The target is the protein component of ribonuclease P from a cyanobacterium, a small, basic protein that helps an RNA enzyme mature transfer RNAs. The sequence used here may be one domain of it.

Target sequence: MGLPSRHRLKRRWDFQSVYQQGIRRSSLNLIIRALPRTDNSSDSSIDTKIGISISRKVSKKAVVRNRIKRQIRSAFRDLLPKVSSGWLIVVIVKPSAQECNYEHFLRELEQLFIKAEIIHGH

The binder is a nanobody, a single antibody domain that reaches its target mostly through three loops, CDR1, CDR2 and CDR3. Residue numbers simply count along each chain.

Starting design: QVQLVESGGGLAKPGGSLRLSCVATGTISSINIMGWYRQAPGKDRELVAEISSAGRIEYADSVKGRFTISRDDAKNAVYLQMSDLKSEDTAVYYCNIMILPFRGGEPEVDEYWGQGTRVTVSS

Co-folded model of the target and the binder:
Amino acid sequence: MGLPSRHRLKRRWDFQSVYQQGIRRSSLNLIIRALPRTDNSSDSSIDTKIGISISRKVSKKAVVRNRIKRQIRSAFRDLLPKVSSGWLIVVIVKPSAQECNYEHFLRELEQLFIKAEIIHGH
Amino acid sequence: QVQLVESGGGLAKPGGSLRLSCVATGTISSINIMGWYRQAPGKDRELVAEISSAGRIEYADSVKGRFTISRDDAKNAVYLQMSDLKSEDTAVYYCNIMILPFRGGEPEVDEYWGQGTRVTVSS
């Protein structure tokens, strides 16, 4: 049901690199920072990975932050067939996102990925 | 506790220049991103410029070529040199910093904002 581990960004170094070197794109409720991966090898998977950054200032309640994370991961999973490989992505949640549902996140994430050329659209 | 102290705002004529400064004080680890946002009356707060600890810079299209951001990590300071000012640059300018504390493998961002400094450009 959830997002497979190969698509989850988990390492501290990777988050730091994305924040330090990644491109930035913004929508009403979300920001993405995205960085092309540089650790390619002939045998390595280049699966695109997503991490979600959500401050306690968005909500002090862990149940709310976890709901938002699940909804964004579900939206990303549904976009996967369109998503280019080889990206490290951090999704940064704005406080306004407390009012968002899955459909809002799906639409905004696709828009952001098109802006960043992670999804090729016309 | 982190405090941001902004200075350098004020009144300018079109075509003029201002330099904004922001210094972060308190218990501060390494700052990942420093930046400037602005909010004109009746509008949403928007990014003006940001600079990362790796030296990556991003500008809003509306200020590119006219504004220059820089940072001084020894002083935990960020600066915005504003040149060729236009009436559309009138806004409250906010300093912003982002710190990535590593807590249990989850990404968290500690984000801090200044109280803002007003910039007015009028003929």
């Amino acid at each position: 049901m959830g997002l497979p581990s190969r698509h989850r960004l988990k390492r501290r170094w990777d988050f730091q690199s994305v924040y330090q070197q990644g491109i930035r794109r913004s929508s009403l409720n979300l920001i993405i920072r995205a960085l092309p991966r540089t650790d390619n090898s002939s045998d390595s998977s280049i699966d695109t990975k997503i991490g979600i950054s959500i401050s306690r200032k968005v909500s002090k309640k862990a149940v709310v932050r976890n709901r938002i994370k699940r909804q964004i991961r579900s939206a990303f999973r549904d976009l996967l067939p369109k998503v280019s490989s080889g990206w490290l992505i951090v999704v940064i949640v704005k406080p306004s996102a407390q009012e968002c549902n899955y459909e809002h996140f799906l639409r905004e994430l696709e828009q952001l990925f098109i802006k960043a050329e992670i999804i090729h659209g016309h | 506790q982190v405090q941001l102290v902004e200075s350098g705002g004020g009144l300018a004529k079109p075509g003029g220049s201002l330099r904004l400064s922001c210094v972060a004080t308190g218990t501060i680890s390494s700052i990942n991103i420093m930046g400037w946002y602005r909010q004109a009356p009746g509008k949403d707060r928007e990014l003006v410029a940001e600079i990362s600890s790796a030296g990556r810079i991003e500008y809003a299209d509306s200020v590119k070529g006219r504004f220059t951001i820089s940072r001084d990590d020894a002083k935990n300071a960020v600066y915005l040199q504003m040149s060729d000012l236009k009436s559309e640059d009138t806004a409250v300018y906010y300093c912003n910093i982002m710190i990535l504390p590593f807590r249990g493998g989850e990404p968290e961002v500690d984000e801090y904002w200044g109280q803002g400094t007003r910039v007015t450009v009028s003929s």

In its modelled pose, the nanobody sits on a patch built from target helices and strands, rich in arginine and lysine but with a greasy, polar middle. CDR2 covers one side: binder S52 and S53 hydrogen-bond to target Q20, A54 packs on the same residue, and R56 reaches target Q21 and G22. Binder E50 forms a salt bridge with target R24 and R33. CDR1 adds I33, resting on target Y19. CDR3 does the rest: L100 packs on target Q16 and Y19, F102 on R12, P107 on F15 and S53, and V109 on Y19, while E106 pairs with K69.

Every effect on binding described here comes from a structure prediction model, not from a laboratory test. Each trial is compared with the reference, the best design so far, and a mutation is carried forward only if its trial beats that reference.

### Trial 1: E58Y and F102D

Q: I need a binder at least as good as the reference. Does the variant with E58Y in CDR2 and F102D in CDR3 clear that bar?

A: Yes, and it is predicted to surpass it. Binder E58 only grazes target R24, and Y58 finds no steady partner at all. At 102 the change is clearer: the phenylalanine packs on target R12, whereas the aspartate forms a salt bridge with it. Next door, the backbones of L100 and P101 also hydrogen-bond to R12, while L100 gives up target Y19. An acid facing an arginine is a plausible reason for the gain, but the two mutations are not separated. Both join the reference.

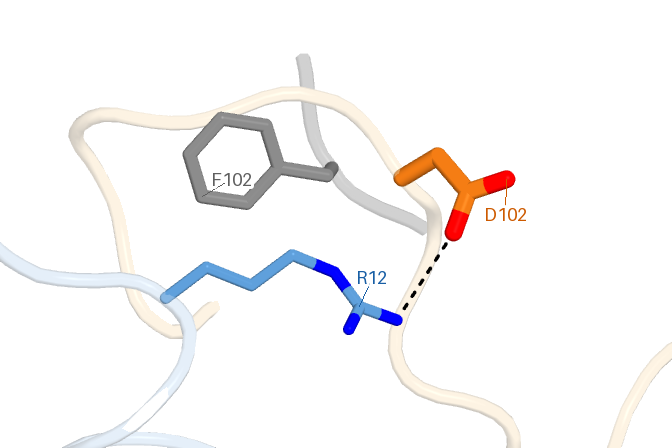
Close-up of F102D, with the old side chain in gray, the new one in orange and target residue R12 in blue. Each close-up shows one of several predicted models, with close polar atoms joined by dashes; only those that persist from model to model count as bonds in the text.

### Trial 2: D102W

Q: Hey, D102W: good idea or bad idea for binding?

A: Bad idea here; predicted binding drops. The tryptophan spreads over target K10, R11, R12 and F15, and L100 regains Y19. In exchange, the salt bridge to R12 disappears, along with the backbone hydrogen bonds from L100 and P101. The likely cost is the lost negative charge, in a spot where three of the four residues touched are basic. This mutation is alone, so the drop belongs to it, at least in this background. D102 stays.

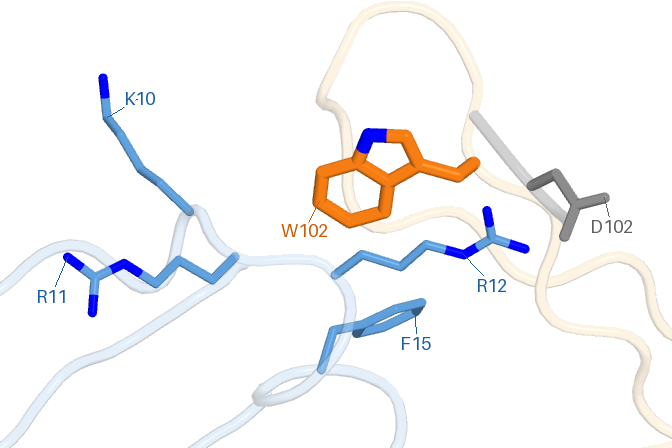
Close-up of D102W beside target residues K10, R11, R12 and F15.

### Trial 3: S52Y, S53L and E108Y

Q: Is the variant with S52Y and S53L in CDR2 and E108Y in CDR3 predicted to bind the target more strongly?

A: No, it appears to bind much more weakly. In the reference, S52 and S53 are small, polar and hydrogen-bonded to target Q20, and E108 packs on target I54. With all three replaced, the model no longer settles on a placement it trusts, so the new contacts can't be read. Two bulky side chains where two small serines fit may be too much, but the trial can't say which mutation does the harm. The reference is unchanged.

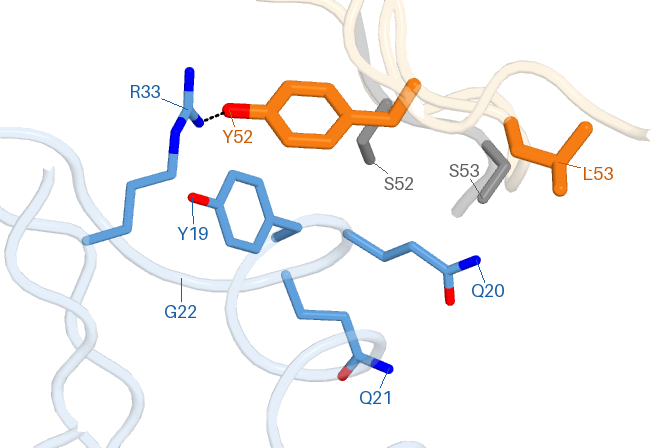
Close-up of S52Y and S53L near target residues Y19, Q20, Q21, G22 and R33.

### Trial 4: I33T, S52F and M98K

Q: I need a binder at least as good as the reference. Does the variant with I33T in CDR1, S52F in CDR2 and M98K in CDR3 clear that bar?

A: No, the prediction puts it far short. I33 normally rests its greasy side chain on target Y19, S52 hydrogen-bonds to Q20, and M98 sits at the edge of target R33. Again the predicted pose is too uncertain to interpret. One plausible strain is M98K, which brings a positive charge towards an arginine. Threonine at 33 is also less greasy, and phenylalanine at 52 can't make serine's hydrogen bond, so the blame stays shared. None of the three is kept.

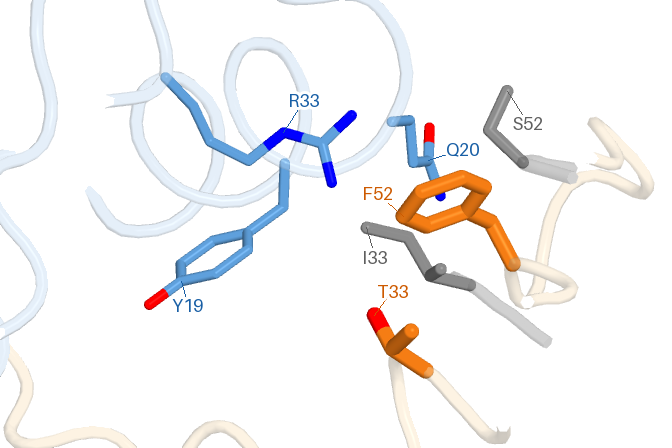
Close-up of S52F and I33T near target residues Y19, Q20 and R33.

### Trial 5: D102F and V109T

Q: Hey, D102F with V109T, both in CDR3: good idea or bad idea for binding?

A: Neither, really. Predicted binding holds about steady. F102 trades the salt bridge with target R12 for packing on R12 and F15, and the nearby backbone hydrogen bonds to R12 vanish. T109 replaces valine's packing on target Y19 with hydrogen bonds to Y19 and S53, plus packing on I92. Binder I31 also moves onto target Q16 and Q20. The gains may offset the losses, though the pair can't show how much each mutation contributes. A tie doesn't displace the reference, so D102 and V109 remain.

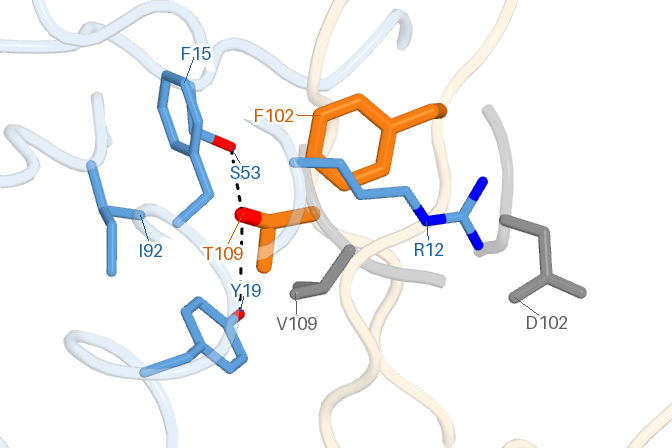
Close-up of V109T and D102F with target residues R12, F15, Y19, S53 and I92.

### Trial 6: R56P, R103G and E108L

Q: Is the variant with R56P in CDR2 and R103G and E108L in CDR3 predicted to bind the target more strongly?

A: No, it appears to bind much more weakly. Binder R56 packs on target Q21 and G22 and hydrogen-bonds to the backbone of G22, even though it sits close to the like-charged R33. R103 hardly meets target R12, and E108 packs on I54. After the swap, no dependable pose emerges. Proline can't supply arginine's long, polar reach, which may matter here, but three mutations arrive together and none can be singled out. All three are dropped.

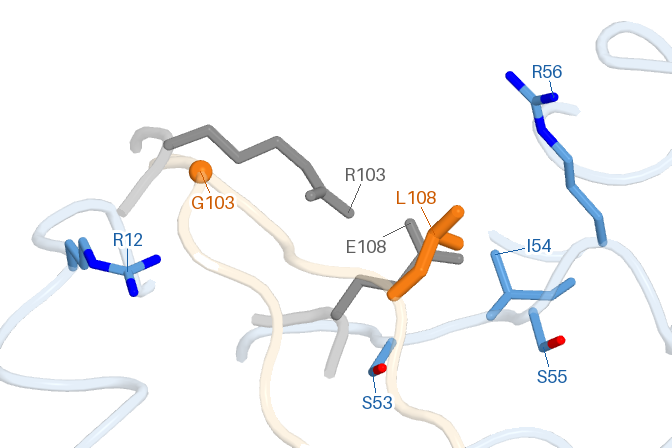
Close-up of E108L and R103G near target residues R12, S53, I54, S55 and R56.

### Trial 7: S52R and D102G

Q: I need a binder at least as good as the reference. Does the variant with S52R in CDR2 and D102G in CDR3 clear that bar?

A: No, it is predicted to fall short. R52 keeps the hydrogen bond to the backbone of target Q20 and adds one to G22, yet it also comes near R33, another positive charge. G102 has no side chain to pair with target R12, so only a backbone hydrogen bond remains there. Small gains appear at A54, L100 and P107. Charge offers a fair explanation on both sides, with a repulsion added and an attraction removed, but the shares are unknown. The reference keeps S52 and D102.

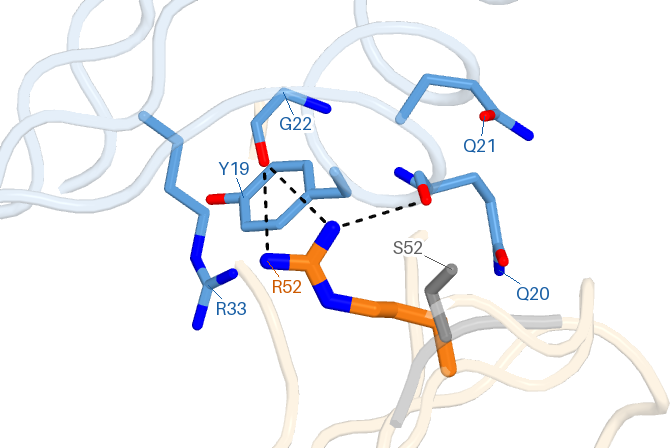
Close-up of S52R with target residues Y19, Q20, Q21, G22 and R33.

### Trial 8: A54V, L100S and P101G

Q: Hey, A54V in CDR2 with L100S and P101G in CDR3: good idea or bad idea for binding?

A: Bad idea; predicted binding drops sharply. In the reference, A54 packs on target Q20, L100 packs on R12, F15 and Q16, and the backbones of L100 and P101 both hydrogen-bond to R12. The triple variant leaves the model without a pose it can stand behind. Serine is smaller and more polar than leucine, so lost greasy contact at 100 is a reasonable suspect, though not an isolated one. The reference stands.

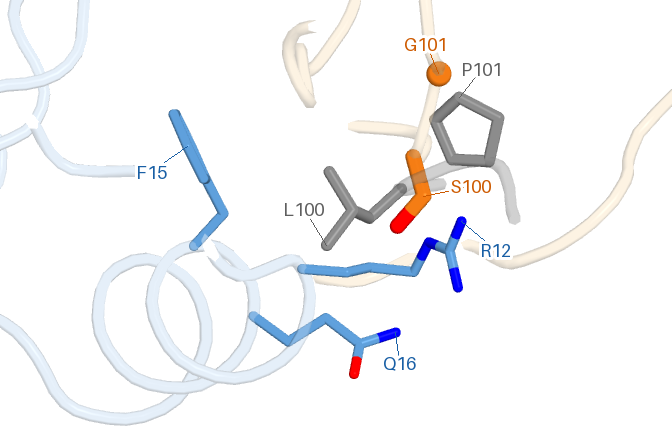
Close-up of L100S and P101G near target residues R12, F15 and Q16.

### Trial 9: N32T and P101W

Q: Is the variant with N32T in CDR1 and P101W in CDR3 predicted to bind the target more strongly?

A: No, it appears to bind much more weakly. T32 now packs on target Y19, where N32 only skims Q16 and Q20. W101, despite its size, hardly meets target R12, and the backbone hydrogen bond P101 made to R12 is gone. So is the salt bridge from D102 to R12. E106 picks up a new one with target R73, which doesn't rescue the prediction. The lost grip on R12 may explain the drop, but the mutations are not separated. Neither is adopted.

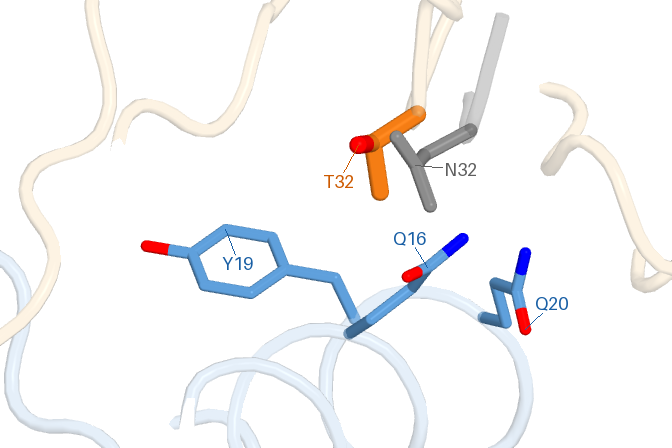
Close-up of N32T with target residues Q16, Y19 and Q20.

### Trial 10: S53F

Q: I need a binder at least as good as the reference. Does the S53F variant clear that bar?

A: No, it is predicted to fall far short. S53 hydrogen-bonds to target Q20 from CDR2; F53 only brushes it. Phenylalanine has no polar group to offer a glutamine, which is the simplest reading. The CDR3 backbone hydrogen bonds to R12 are lost too, while L100 gains Y19 and E106 gains R73. With a single mutation, the large drop can be assigned to it. S53 stays.

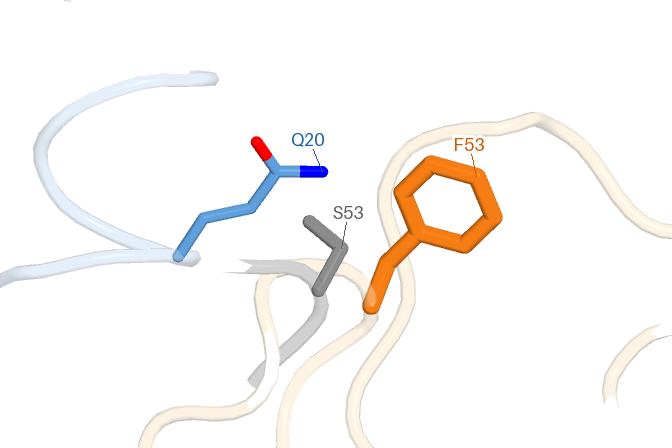
Close-up of S53F beside target residue Q20.

### Trial 11: I31L, Y58E and D102F

Q: Hey, I31L in CDR1, Y58E in CDR2 and D102F in CDR3: good idea or bad idea for binding?

A: Good idea; predicted affinity rises. The whole pose shifts. L31 now packs on target Q16 and Q20, where I31 has no steady contact. E58 lightly meets target R24 and R25. F102 gives up its salt bridge with R12 to pack on R12 and F15, and the backbones of S53 and A54 hydrogen-bond to Q20. Added greasy contact may help, but three mutations and a moved binder leave the credit shared. All three enter the reference, which returns 58 and 102 to their starting residues.

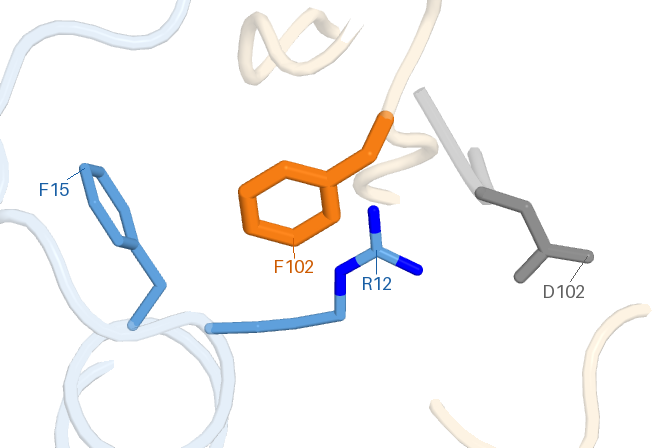
Close-up of D102F with the old binder laid onto the new pose, beside target residues R12 and F15.

### Trial 12: R56T and V109I

Q: Is the variant with R56T in CDR2 and V109I in CDR3 predicted to bind the target more strongly?

A: No, it appears to bind much more weakly. T56 still packs on target Q21 and hydrogen-bonds to the backbone of Q20, but it loses G22. I109 keeps S53 and I92, gains Y19, and lets go of I54 and S55. Elsewhere, I33 leaves target R33 and M98 leaves Y19. Threonine is much shorter than arginine, so reduced reach is a possible cause, though the contacts alone don't account for so large a drop. R56 and V109 remain.

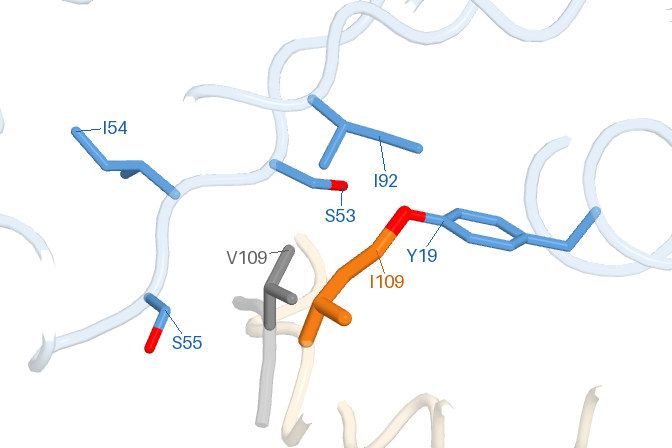
Close-up of V109I with target residues Y19, S53, I54, S55 and I92.

### Trial 13: L31V and P101H

Q: I need a binder at least as good as the reference. Does the variant with L31V in CDR1 and P101H in CDR3 clear that bar?

A: Yes, and it is predicted to surpass it. V31 packs on the same target residues as L31, Q16 and Q20, and H101 makes no steady contact, just as P101 makes none in this pose. The differences lie around them: L100 gains target Q16, M98 moves from Y19 to target I31, and the backbone of P107 hydrogen-bonds to S53, while two backbone bonds to Q20 are lost. These contacts don't clearly explain the gain. Both mutations carry forward.

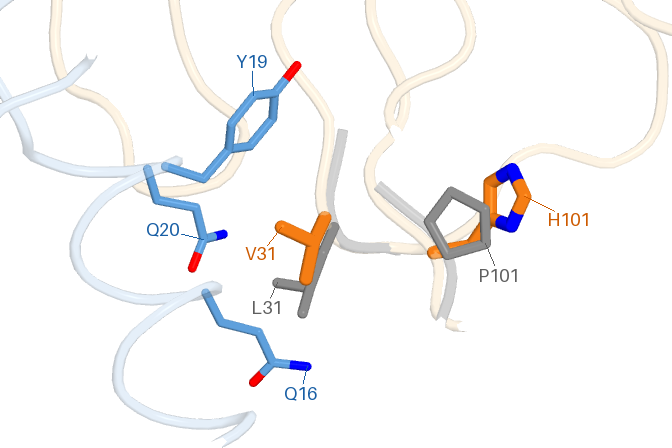
Close-up of L31V and P101H near target residues Q16, Y19 and Q20.

### Trial 14: L100I and E108L

Q: Hey, L100I with E108L, both in CDR3: good idea or bad idea for binding?

A: Bad idea; predicted binding drops sharply. I100 keeps target Y19 but loses Q16. E108 packs on target I54 and S55 and forms a salt bridge with target R56, whereas L108 only grazes S53 and I54. The salt bridge between binder E50 and target R24 goes as well. Leucine carries no charge to pair with an arginine, a likely part of the loss, but the two mutations are untested apart. L100 and E108 stay.

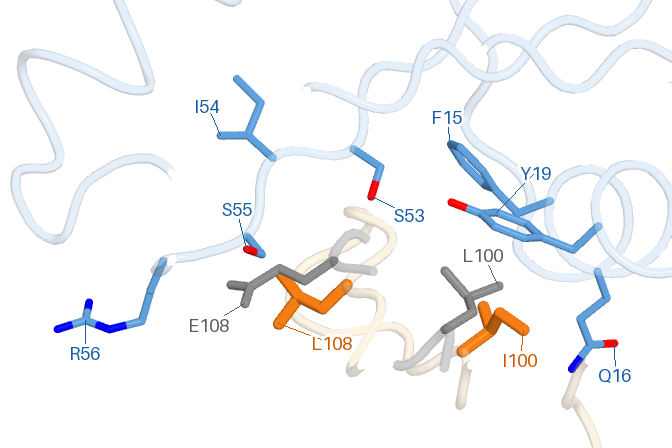
Close-up of E108L and L100I near target residues F15, Q16, Y19, S53, I54, S55 and R56.

### Trial 15: F102W

Q: Is the F102W variant predicted to bind the target more strongly?

A: Yes, it appears to bind more strongly. W102 keeps all of phenylalanine's packing on target R12, F15 and Q16 and adds a hydrogen bond to Q16. V31 also reaches Y19, and L100 reaches F15. Tryptophan is both broad and able to hydrogen-bond, which suits a spot with a ring and a glutamine. The same residue does worse in trial 2, where it replaces an aspartate and doesn't touch Q16, so its surroundings seem to matter. The mutation stands alone, and the gain is its own.

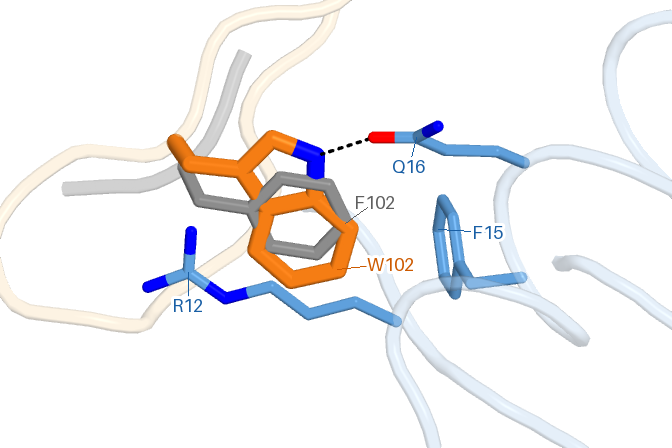
Close-up of F102W with target residues R12, F15 and Q16.

### The best design

The variant from trial 15 is the overall best, predicted to bind far more strongly than the start. It differs from it by three mutations: I31V, P101H and F102W.

Final design: QVQLVESGGGLAKPGGSLRLSCVATGTISSVNIMGWYRQAPGKDRELVAEISSAGRIEYADSVKGRFTISRDDAKNAVYLQMSDLKSEDTAVYYCNIMILHWRGGEPEVDEYWGQGTRVTVSS

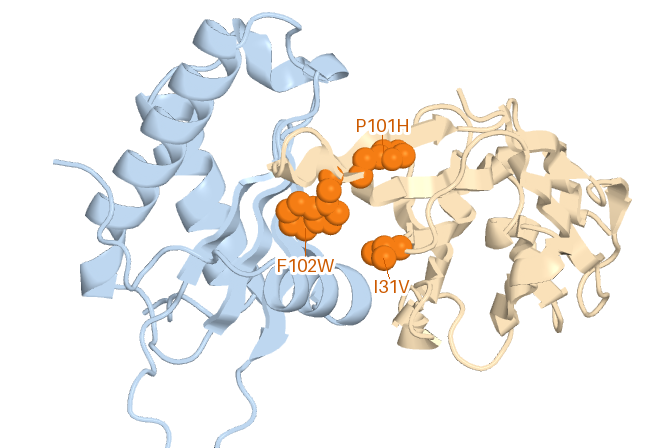
The whole final complex, with the target in pale blue, the binder in pale orange and the side chains that differ from the start as orange spheres.

### What this target wants from a binder

The predictions favor a small, polar CDR2 over target Q20. Keep serine at 53: phenylalanine alone costs a lot there. Serine at 52 also looks right, since every trial that replaces it does worse, though always alongside other mutations. R56 is worth keeping for its reach to Q21 and G22; both trials that remove it fare far worse, again in company.

In CDR1, a greasy side chain at 31 suits Q16, Y19 and Q20, with leucine and then valine appearing in improved designs. In CDR3, leucine at 100 looks valuable against F15, Q16 and Y19, and E108 appears in every design that advances. Position 102 depends on context: aspartate can pair with R12, but the best prediction uses tryptophan across R12, F15 and Q16.

Avoid bulk at 53, and be wary of it at 52. Be cautious about adding positive charge near R33, or trading away the acids that answer the target's arginines and lysines. Where mutations were only tried together, treat these as leads to test one at a time.